Side-chain requirements of a minibinder for a Parvimonas hydrolase

A protein surface that mixes nonpolar and charged groups poses a double problem: a binder must cover the hydrocarbon without stranding the charges away from water. Such a surface was examined on the haloacid dehalogenase-like hydrolase from Parvimonas, using a 94-residue minibinder. Every structure and every verdict on binding below came from computation, not experiment.

Target sequence: MKAVLFDMDGVIIDSEMFYMKGTYDWISKRGFKGKLEDTFRLIGTNMEGTYNLLYEMLNKKYSISEIDEENRKYFLENPIDYKAILNPYVKEILIFLKEHKIKTAVCSSSPKKTIEKALKDCEILEYFDFIVSSDEVKKANQIQMSI

Starting binder: MRRRRRRRFRKLTIKFPKDEDSLGAVFDALMRLARELFKIERLDLEEPPPELTIRDDDDYEIIIRATKKQLEKLKPFLEYFEENGAIVSEEDEE

Predicted complex (target, then binder):
């Protein structure tokens, strides 16, 4: 018997949507007149690219340093809510796997403590037999679901 | 989120006849569908989210209730499942 492997980001949770919604919230209070959908341009950008896009979206009214400060302050005051970004389709699958006594693992480039907190907040930690954190991701990506 | 319009859902059933390899095929299908349904739910801001149900009766069944447009996005996965022995059917919901 083999194990089923879940990628945490994109399969279990969507942290990108959390950051996009939060970014939209604070830039709207700073004069951004666009829609939430305009923040989808941030998907796949690194930190420098993100701040450059925000600089343009705020009509160059604030420096990159001011944007960095506001962004970091916002997310310190509004920490990630893992349960709100949980994939709604995952829990039924986890229940089905457990009923069939199939071992499950989760992998992520995040530290193990972060993974455990996310799974505990989502009330699904109990379904996972193994957690593969940032130092183990290369080898975990070679583990395949049994066919 | 702009899910204001009621849409007619269709019922998609992916049936896996039980044999020695079928549980593995079900798990592979569920993992692929979970990822794709999550993507549809996140990015399709004007449609109601798809619904997923798993049945374990005489056969394994994966049941998806979604709009016709949403089911069209699943079509490549359905063809793959059929090539691997699944029986796919679709019908109007109500």
């Amino acid at each position: 018997m083999k194990a089923v492997l879940f990628d945490m980001d994109g399969v279990i949770i969507d942290s990108e949507m959390f950051y996009m919604k939060g970014t939209y919230d604070w830039i709207s209070k700073r004069g951004f007149k666009g829609k939430l959908e305009d923040t989808f341009r941030l998907i796949g950008t690194n930190m420098e690219g993100t701040y450059n896009l925000l600089y343009e979206m705020l009509n160059k009214k604030y420096s990159i340093s001011e944007i960095d400060e506001e962004n970091r302050k916002y997310f310190l005051e509004n920490p990630i809510d893992y349960k709100a970004i949980l994939n709604p389709y995952v829990k039924e699958i986890l229940i089905f796997l457990k009923e069939h006594k199939i071992k499950t693992a989760v992998c992520s480039s995040s530290p193990k403590k972060t993974i455990e907190k996310a799974l505990k907040d989502c009330e699904i930690l109990e379904y996972f037999d193994f957690i593969v954190s940032s130092d183990e991701v290369k080898k975990a990506n070679q583990i395949q679901m049994s066919i | 989120m702009r899910r204001r319009r009621r849409r007619r859902f269709r019922k998609l059933t992916i049936k896996f006849p039980k044999d020695e390899d079928s549980l593995g095929a079900v798990f592979d299908a569920l993992m692929r569908l979970a990822r794709e349904l999550f993507k549809i739910e996140r990015l399709d801001l004007e449609e109601p989210p798809p619904e997923l149900t798993i049945r374990d009766d005489d056969d394994y069944e994966i049941i998806i209730r979604a709009t016709k447009k949403q089911l069209e996005k699943l079509k490549p996965f359905l063809e793959y499942f059929e090539e691997n022995g699944a029986i796919v059917s679709e019908e109007d919901e109500e």

In the starting model, the binder's second helix lay along a nonpolar stretch of the target that included Tyr89, Ile93 and Phe96, and reached the acidic Asp7 and Asp14. The binder's second strand ran alongside. A script chose the mutations, and each candidate was compared with the template, the best design up to that point. Mutations always refer to the binder.

1. Mutating arginine 42 to leucine, in the second helix, left predicted binding essentially unchanged. The salt bridge to the target's Asp14 gave way to nonpolar contact with its Met17, while the binder's Leu52 lost the target's Ile93. New packing may have offset the lost charge pair. The template was retained.

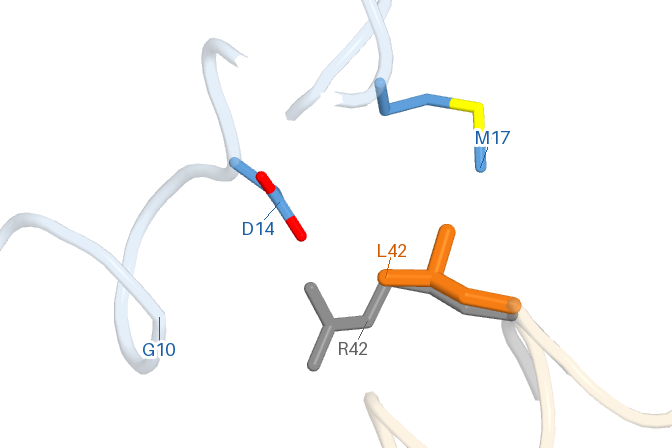
Arginine 42 to leucine beside the target's Gly10, Asp14 and Met17, with the old side chain gray, the new one orange and target residues blue. Dashes in these pictures mark polar contacts in a single prediction; only those that persist from model to model count as bonds in the text.

2. With tyrosine 60 changed to histidine in the third strand, the candidate ranked level with the template. Tyrosine had rested against the target's Phe96, whereas the smaller ring only grazed Phe96 and His100. That contact appeared dispensable, and the mutation was not kept.

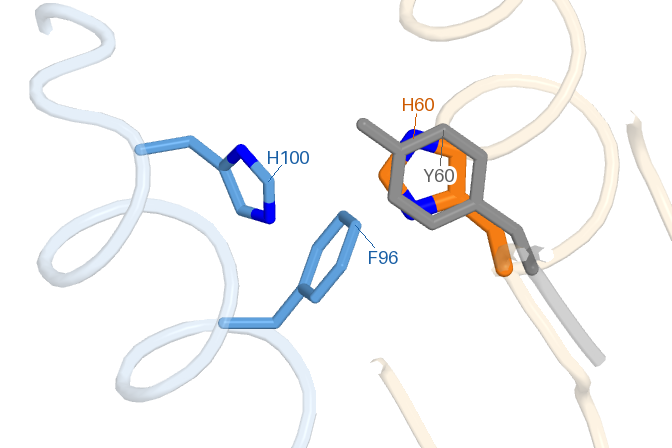
Tyrosine 60 to histidine near the target's Phe96 and His100.

3. Alanine 66 to glycine, also in the third strand, made no appreciable difference to predicted affinity. Neither residue made lasting contact with the target, and the template stood.

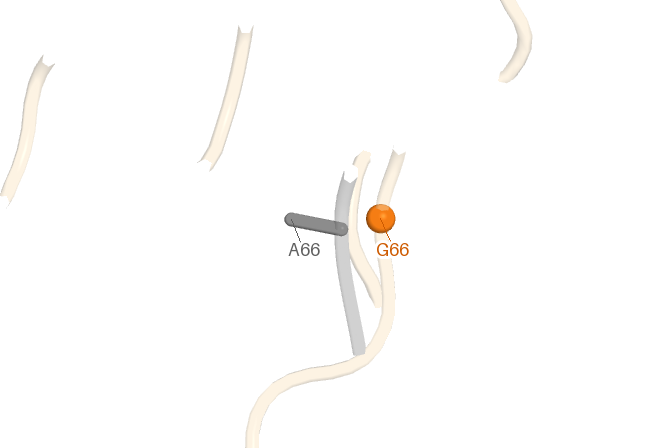
Alanine 66 to glycine, with no target residue close enough to be drawn.

4. When leucine 37 was mutated to valine, the modelled interface deteriorated severely. From the second helix, leucine had leaned on the target's Tyr89; with valine, the complex could not be modelled reliably. Valine is shorter and branches at the beta carbon, which helices tolerate less well, so either reach or helix stability may have suffered. The candidate was discarded.

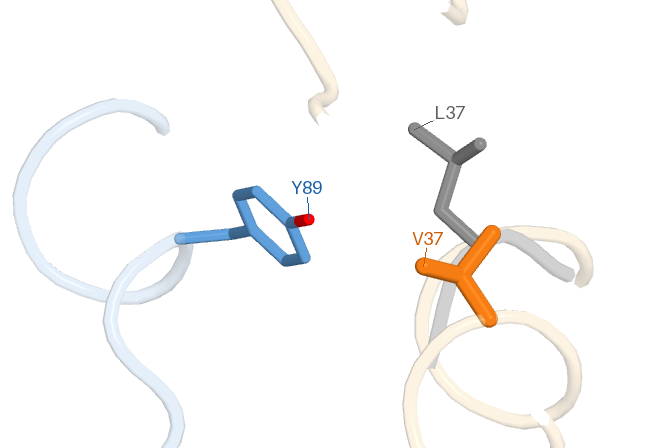
Leucine 37 to valine beside the target's Tyr89.

5. Phenylalanine 27 to tyrosine, leucine 45 to phenylalanine and aspartate 56 to asparagine together lowered predicted affinity sharply and were dropped. Helical Phe27 had nestled among the target's Phe96, Leu97 and Ile102, but tyrosine met Val4 instead, perhaps because its hydroxyl suited that nonpolar patch poorly. On the second strand, Asn56 lost the hydrogen bond to the target's His100, and in a loop, Phe45 gained only glancing contacts. No single mutation could be blamed.

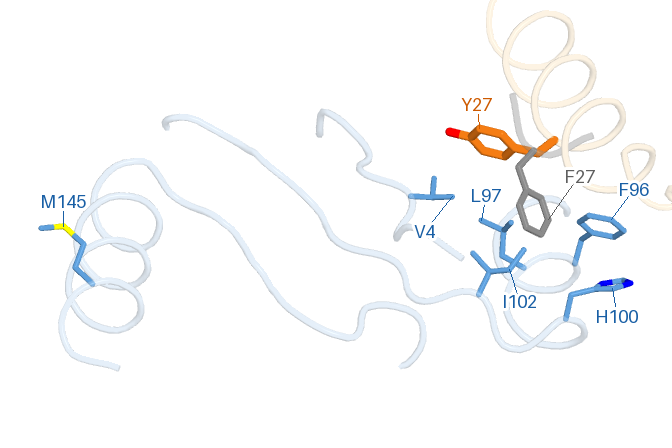
Phenylalanine 27 to tyrosine, with the target's Val4, Phe96, Leu97, His100, Ile102 and Met145.

6. Replacing leucine 52 with phenylalanine held predicted binding about steady. Both side chains reached from the second strand to the target's Tyr89 and Ile93, suggesting room for a larger hydrophobic group but no reward for it. Leucine stayed.

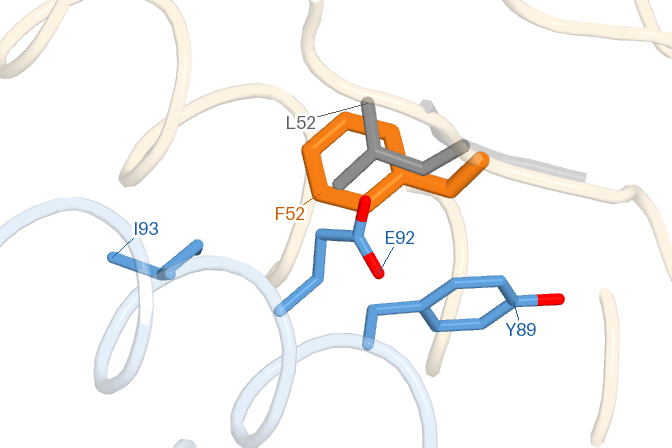
Leucine 52 to phenylalanine among the target's Tyr89, Glu92 and Ile93.

7. Leucine 52 to valine greatly reduced predicted binding and was rejected. Valine kept the target's Tyr89 but missed Ile93, and the binder's Leu30 and Phe38 lost the target's Phe96 and Pro88, respectively. Since the Ile93 contact had also lapsed harmlessly in the first two candidates, the short side chain probably did its damage by unsettling the wider packing.

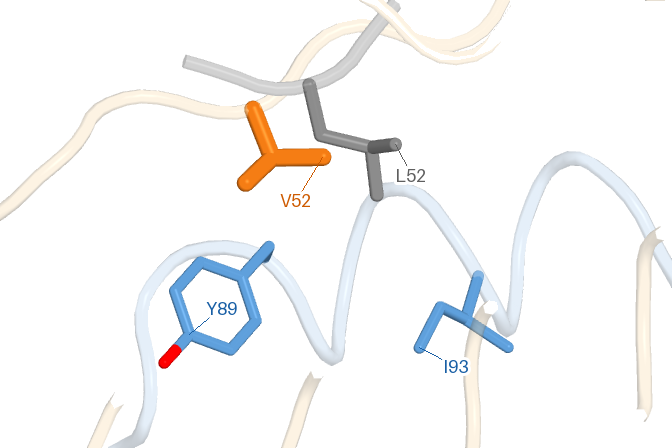
Leucine 52 to valine beside the target's Tyr89 and Ile93.

8. On mutation of glycine 24 to aspartate, predicted affinity rose. Glycine had offered the target no steady contact from this part of the second helix, whereas aspartate lay against the target's Lys2 and formed a salt bridge with it. The charge pair was a plausible cause, as was the removal of a flexible glycine from a helix. This candidate became the template.

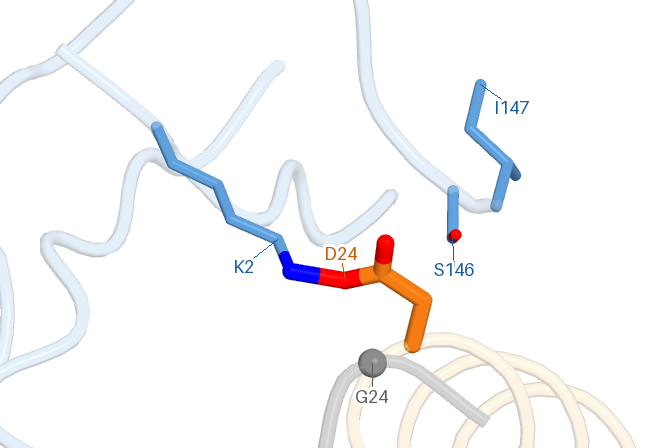
Glycine 24 to aspartate, with the target's Lys2, Ser146 and Ile147.

9. The modelled interface improved when arginine 6 to tyrosine, phenylalanine 27 to isoleucine and alanine 34 to leucine were combined. Position 6, in the first helix, remained away from the target. Ile27 kept the target's Leu97 and Ile102 but gave up Val4 and Phe96. Leu34 preserved a backbone hydrogen bond to the target's Asn87 and extended into a nonpolar hollow lined by Phe6, Val11, Tyr89, Val90 and Ile93. Filling it may have helped, although no mutation was tested alone. All three were carried into the new template.

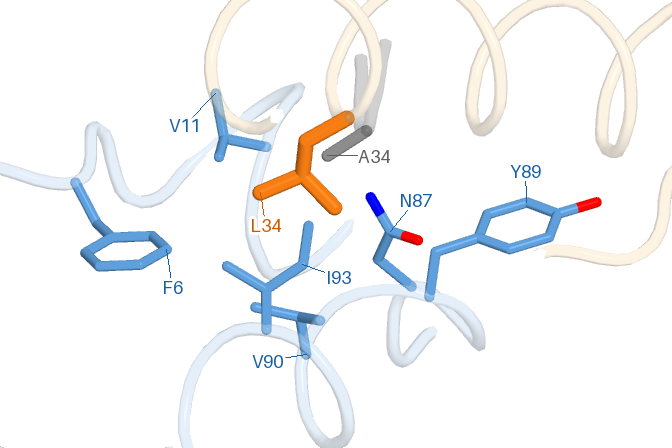
Alanine 34 to leucine among the target's Phe6, Val11, Asn87, Tyr89, Val90 and Ile93.

10. A candidate bearing aspartate 24 to lysine, leucine 37 to isoleucine and isoleucine 54 to arginine ranked far worse and was set aside. No dependable binding geometry emerged, so explanations rested on the template. Lys24 would have brought a like charge near the target's Lys2, which Asp24 by then only skimmed. Ile37 put beta branching beside the target's Tyr89, as valine had. Arg54 introduced charge where a strand isoleucine had covered the target's Glu92, Ile93 and Phe96. Any of these could have contributed.

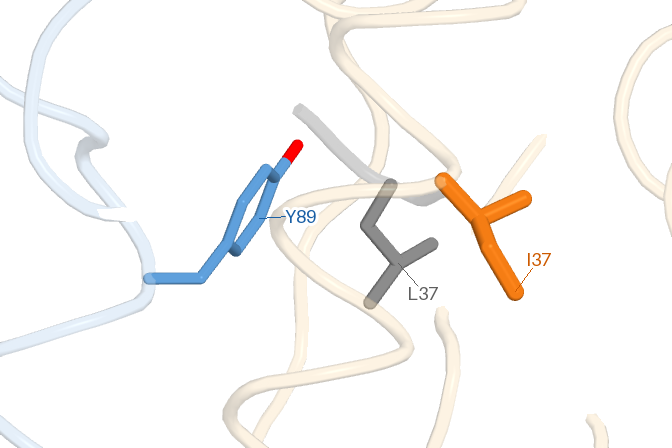
Leucine 37 to isoleucine beside the target's Tyr89, with the variant laid onto the earlier design's pose.

11. With proline 49 mutated to tyrosine, leucine 52 to alanine and aspartate 56 to leucine, predicted affinity fell steeply. Loop residue 49 lost its faint contact with the target's Tyr89. Ala52 touched Tyr89 and made a backbone hydrogen bond to it but fell short of Ile93, while Leu56 traded the hydrogen bond to the target's His100 for contact with Phe96. The shortening at 52 recalled the valine result, though it was not isolated here. The template was kept.

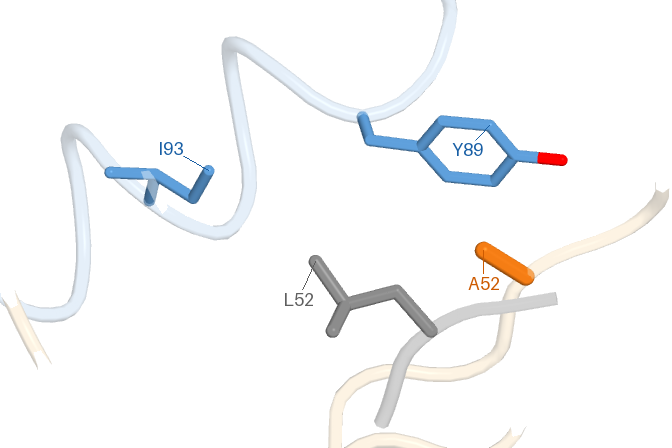
Leucine 52 to alanine beside the target's Tyr89 and Ile93.

12. Leucine 23 to glutamate, in the second helix, left predicted binding much as it was. Packing against the target's Phe96 and His100 was exchanged for a salt bridge to its Lys2, apparently an even trade, and the mutation was not adopted.

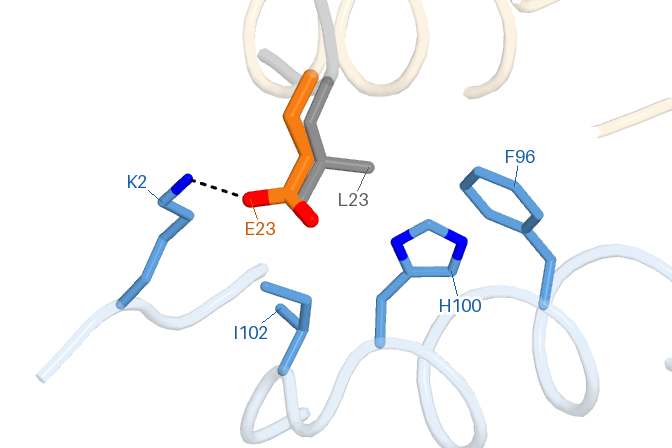
Leucine 23 to glutamate, with the target's Lys2, Phe96, His100 and Ile102.

13. After proline 49 was changed to leucine, the candidate ranked about the same. Both loop residues merely brushed the target's Tyr89, and the binder's Glu41 lost contact with that ring at no evident cost. Proline remained.

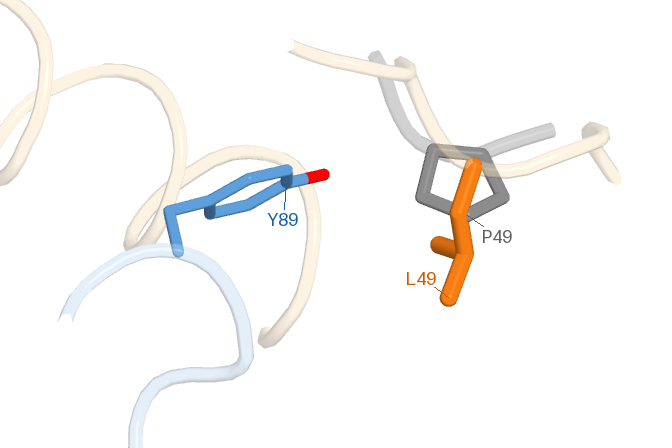
Proline 49 to leucine near the target's Tyr89.

14. Leucine 23 to glutamine had little effect on predicted affinity. Glutamine left the target's Phe96 and scarcely reached His100 and Ile102, while the binder's Asp56 settled against His100. Position 23 thus seemed not to require a hydrophobic residue. The template was unaltered.

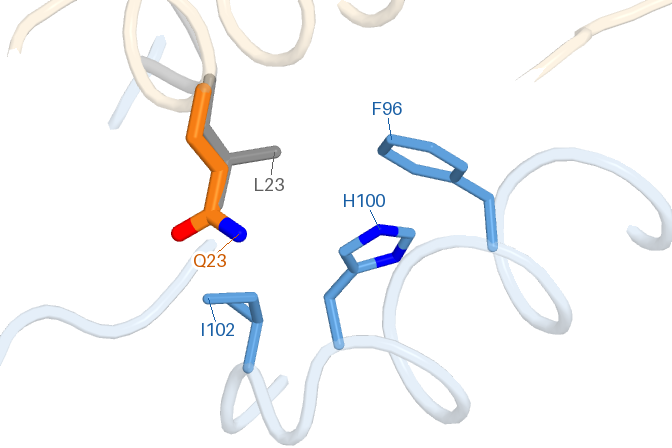
Leucine 23 to glutamine, with the target's Phe96, His100 and Ile102.

15. Leucine 34 to asparagine, glutamate 41 to glutamine and glutamate 51 to aspartate jointly left predicted binding about unchanged. Asn34 hydrogen-bonded to the target's Asn87 and touched Ile93 but vacated the rest of the hollow. Helical Gln41 loosened from the target's Pro88 and Tyr89, strand residue 51 lost its marginal contact with Tyr89, and the binder's Arg42 gained a salt bridge to the target's Glu16. Polar interactions may have compensated, but the result cautioned against crediting Leu34 alone for the earlier gain. These mutations were not kept.

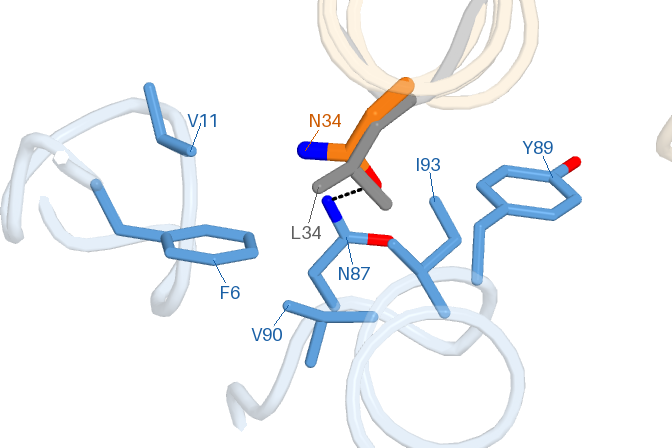
Leucine 34 to asparagine among the target's Phe6, Val11, Asn87, Tyr89, Val90 and Ile93.

The best design overall was the ninth candidate, carrying Tyr6, Asp24, Ile27 and Leu34. It ranked far better than the starting binder, and its interface was predicted with confidence.

Final binder: MRRRRYRRFRKLTIKFPKDEDSLDAVIDALMRLLRELFKIERLDLEEPPPELTIRDDDDYEIIIRATKKQLEKLKPFLEYFEENGAIVSEEDEE

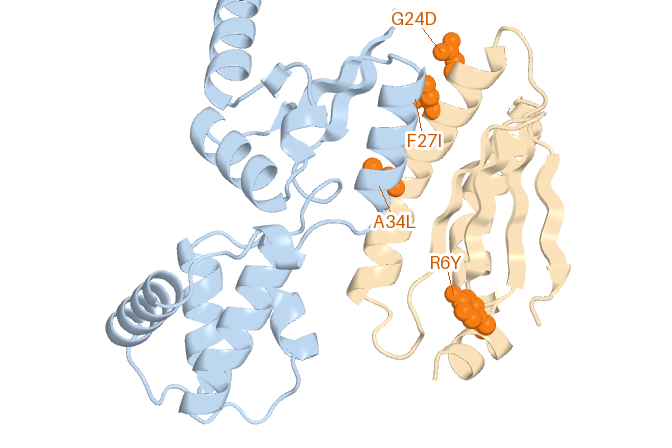
The final complex, with the target pale blue, the binder pale orange and side chains that differ from the start as orange spheres.

Overall, the predictions favored a continuous nonpolar face over the target's Tyr89, Ile93 and Phe96. The clearest needs were leucine at binder position 37 and a large hydrophobic residue, leucine or phenylalanine, at 52. The binder's Ile27, Leu30, Met31, Leu34, Phe38 and Ile54 completed this face, although none was varied alone and asparagine was tolerated at 34 alongside other changes. Aspartate was favored over glycine at 24, near the target's Lys2, even though its salt bridge did not persist. Binder positions 23, 42, 49, 60 and 66 accepted the substitutions tried singly.

The predictions argued most directly against valine at binder positions 37 and 52. Isoleucine at 37, alanine at 52, tyrosine at 27, lysine at 24, arginine at 54 and removal of the hydrogen bond between the binder's Asp56 and the target's His100 also warranted caution, though each appeared only within a combination that ranked far worse.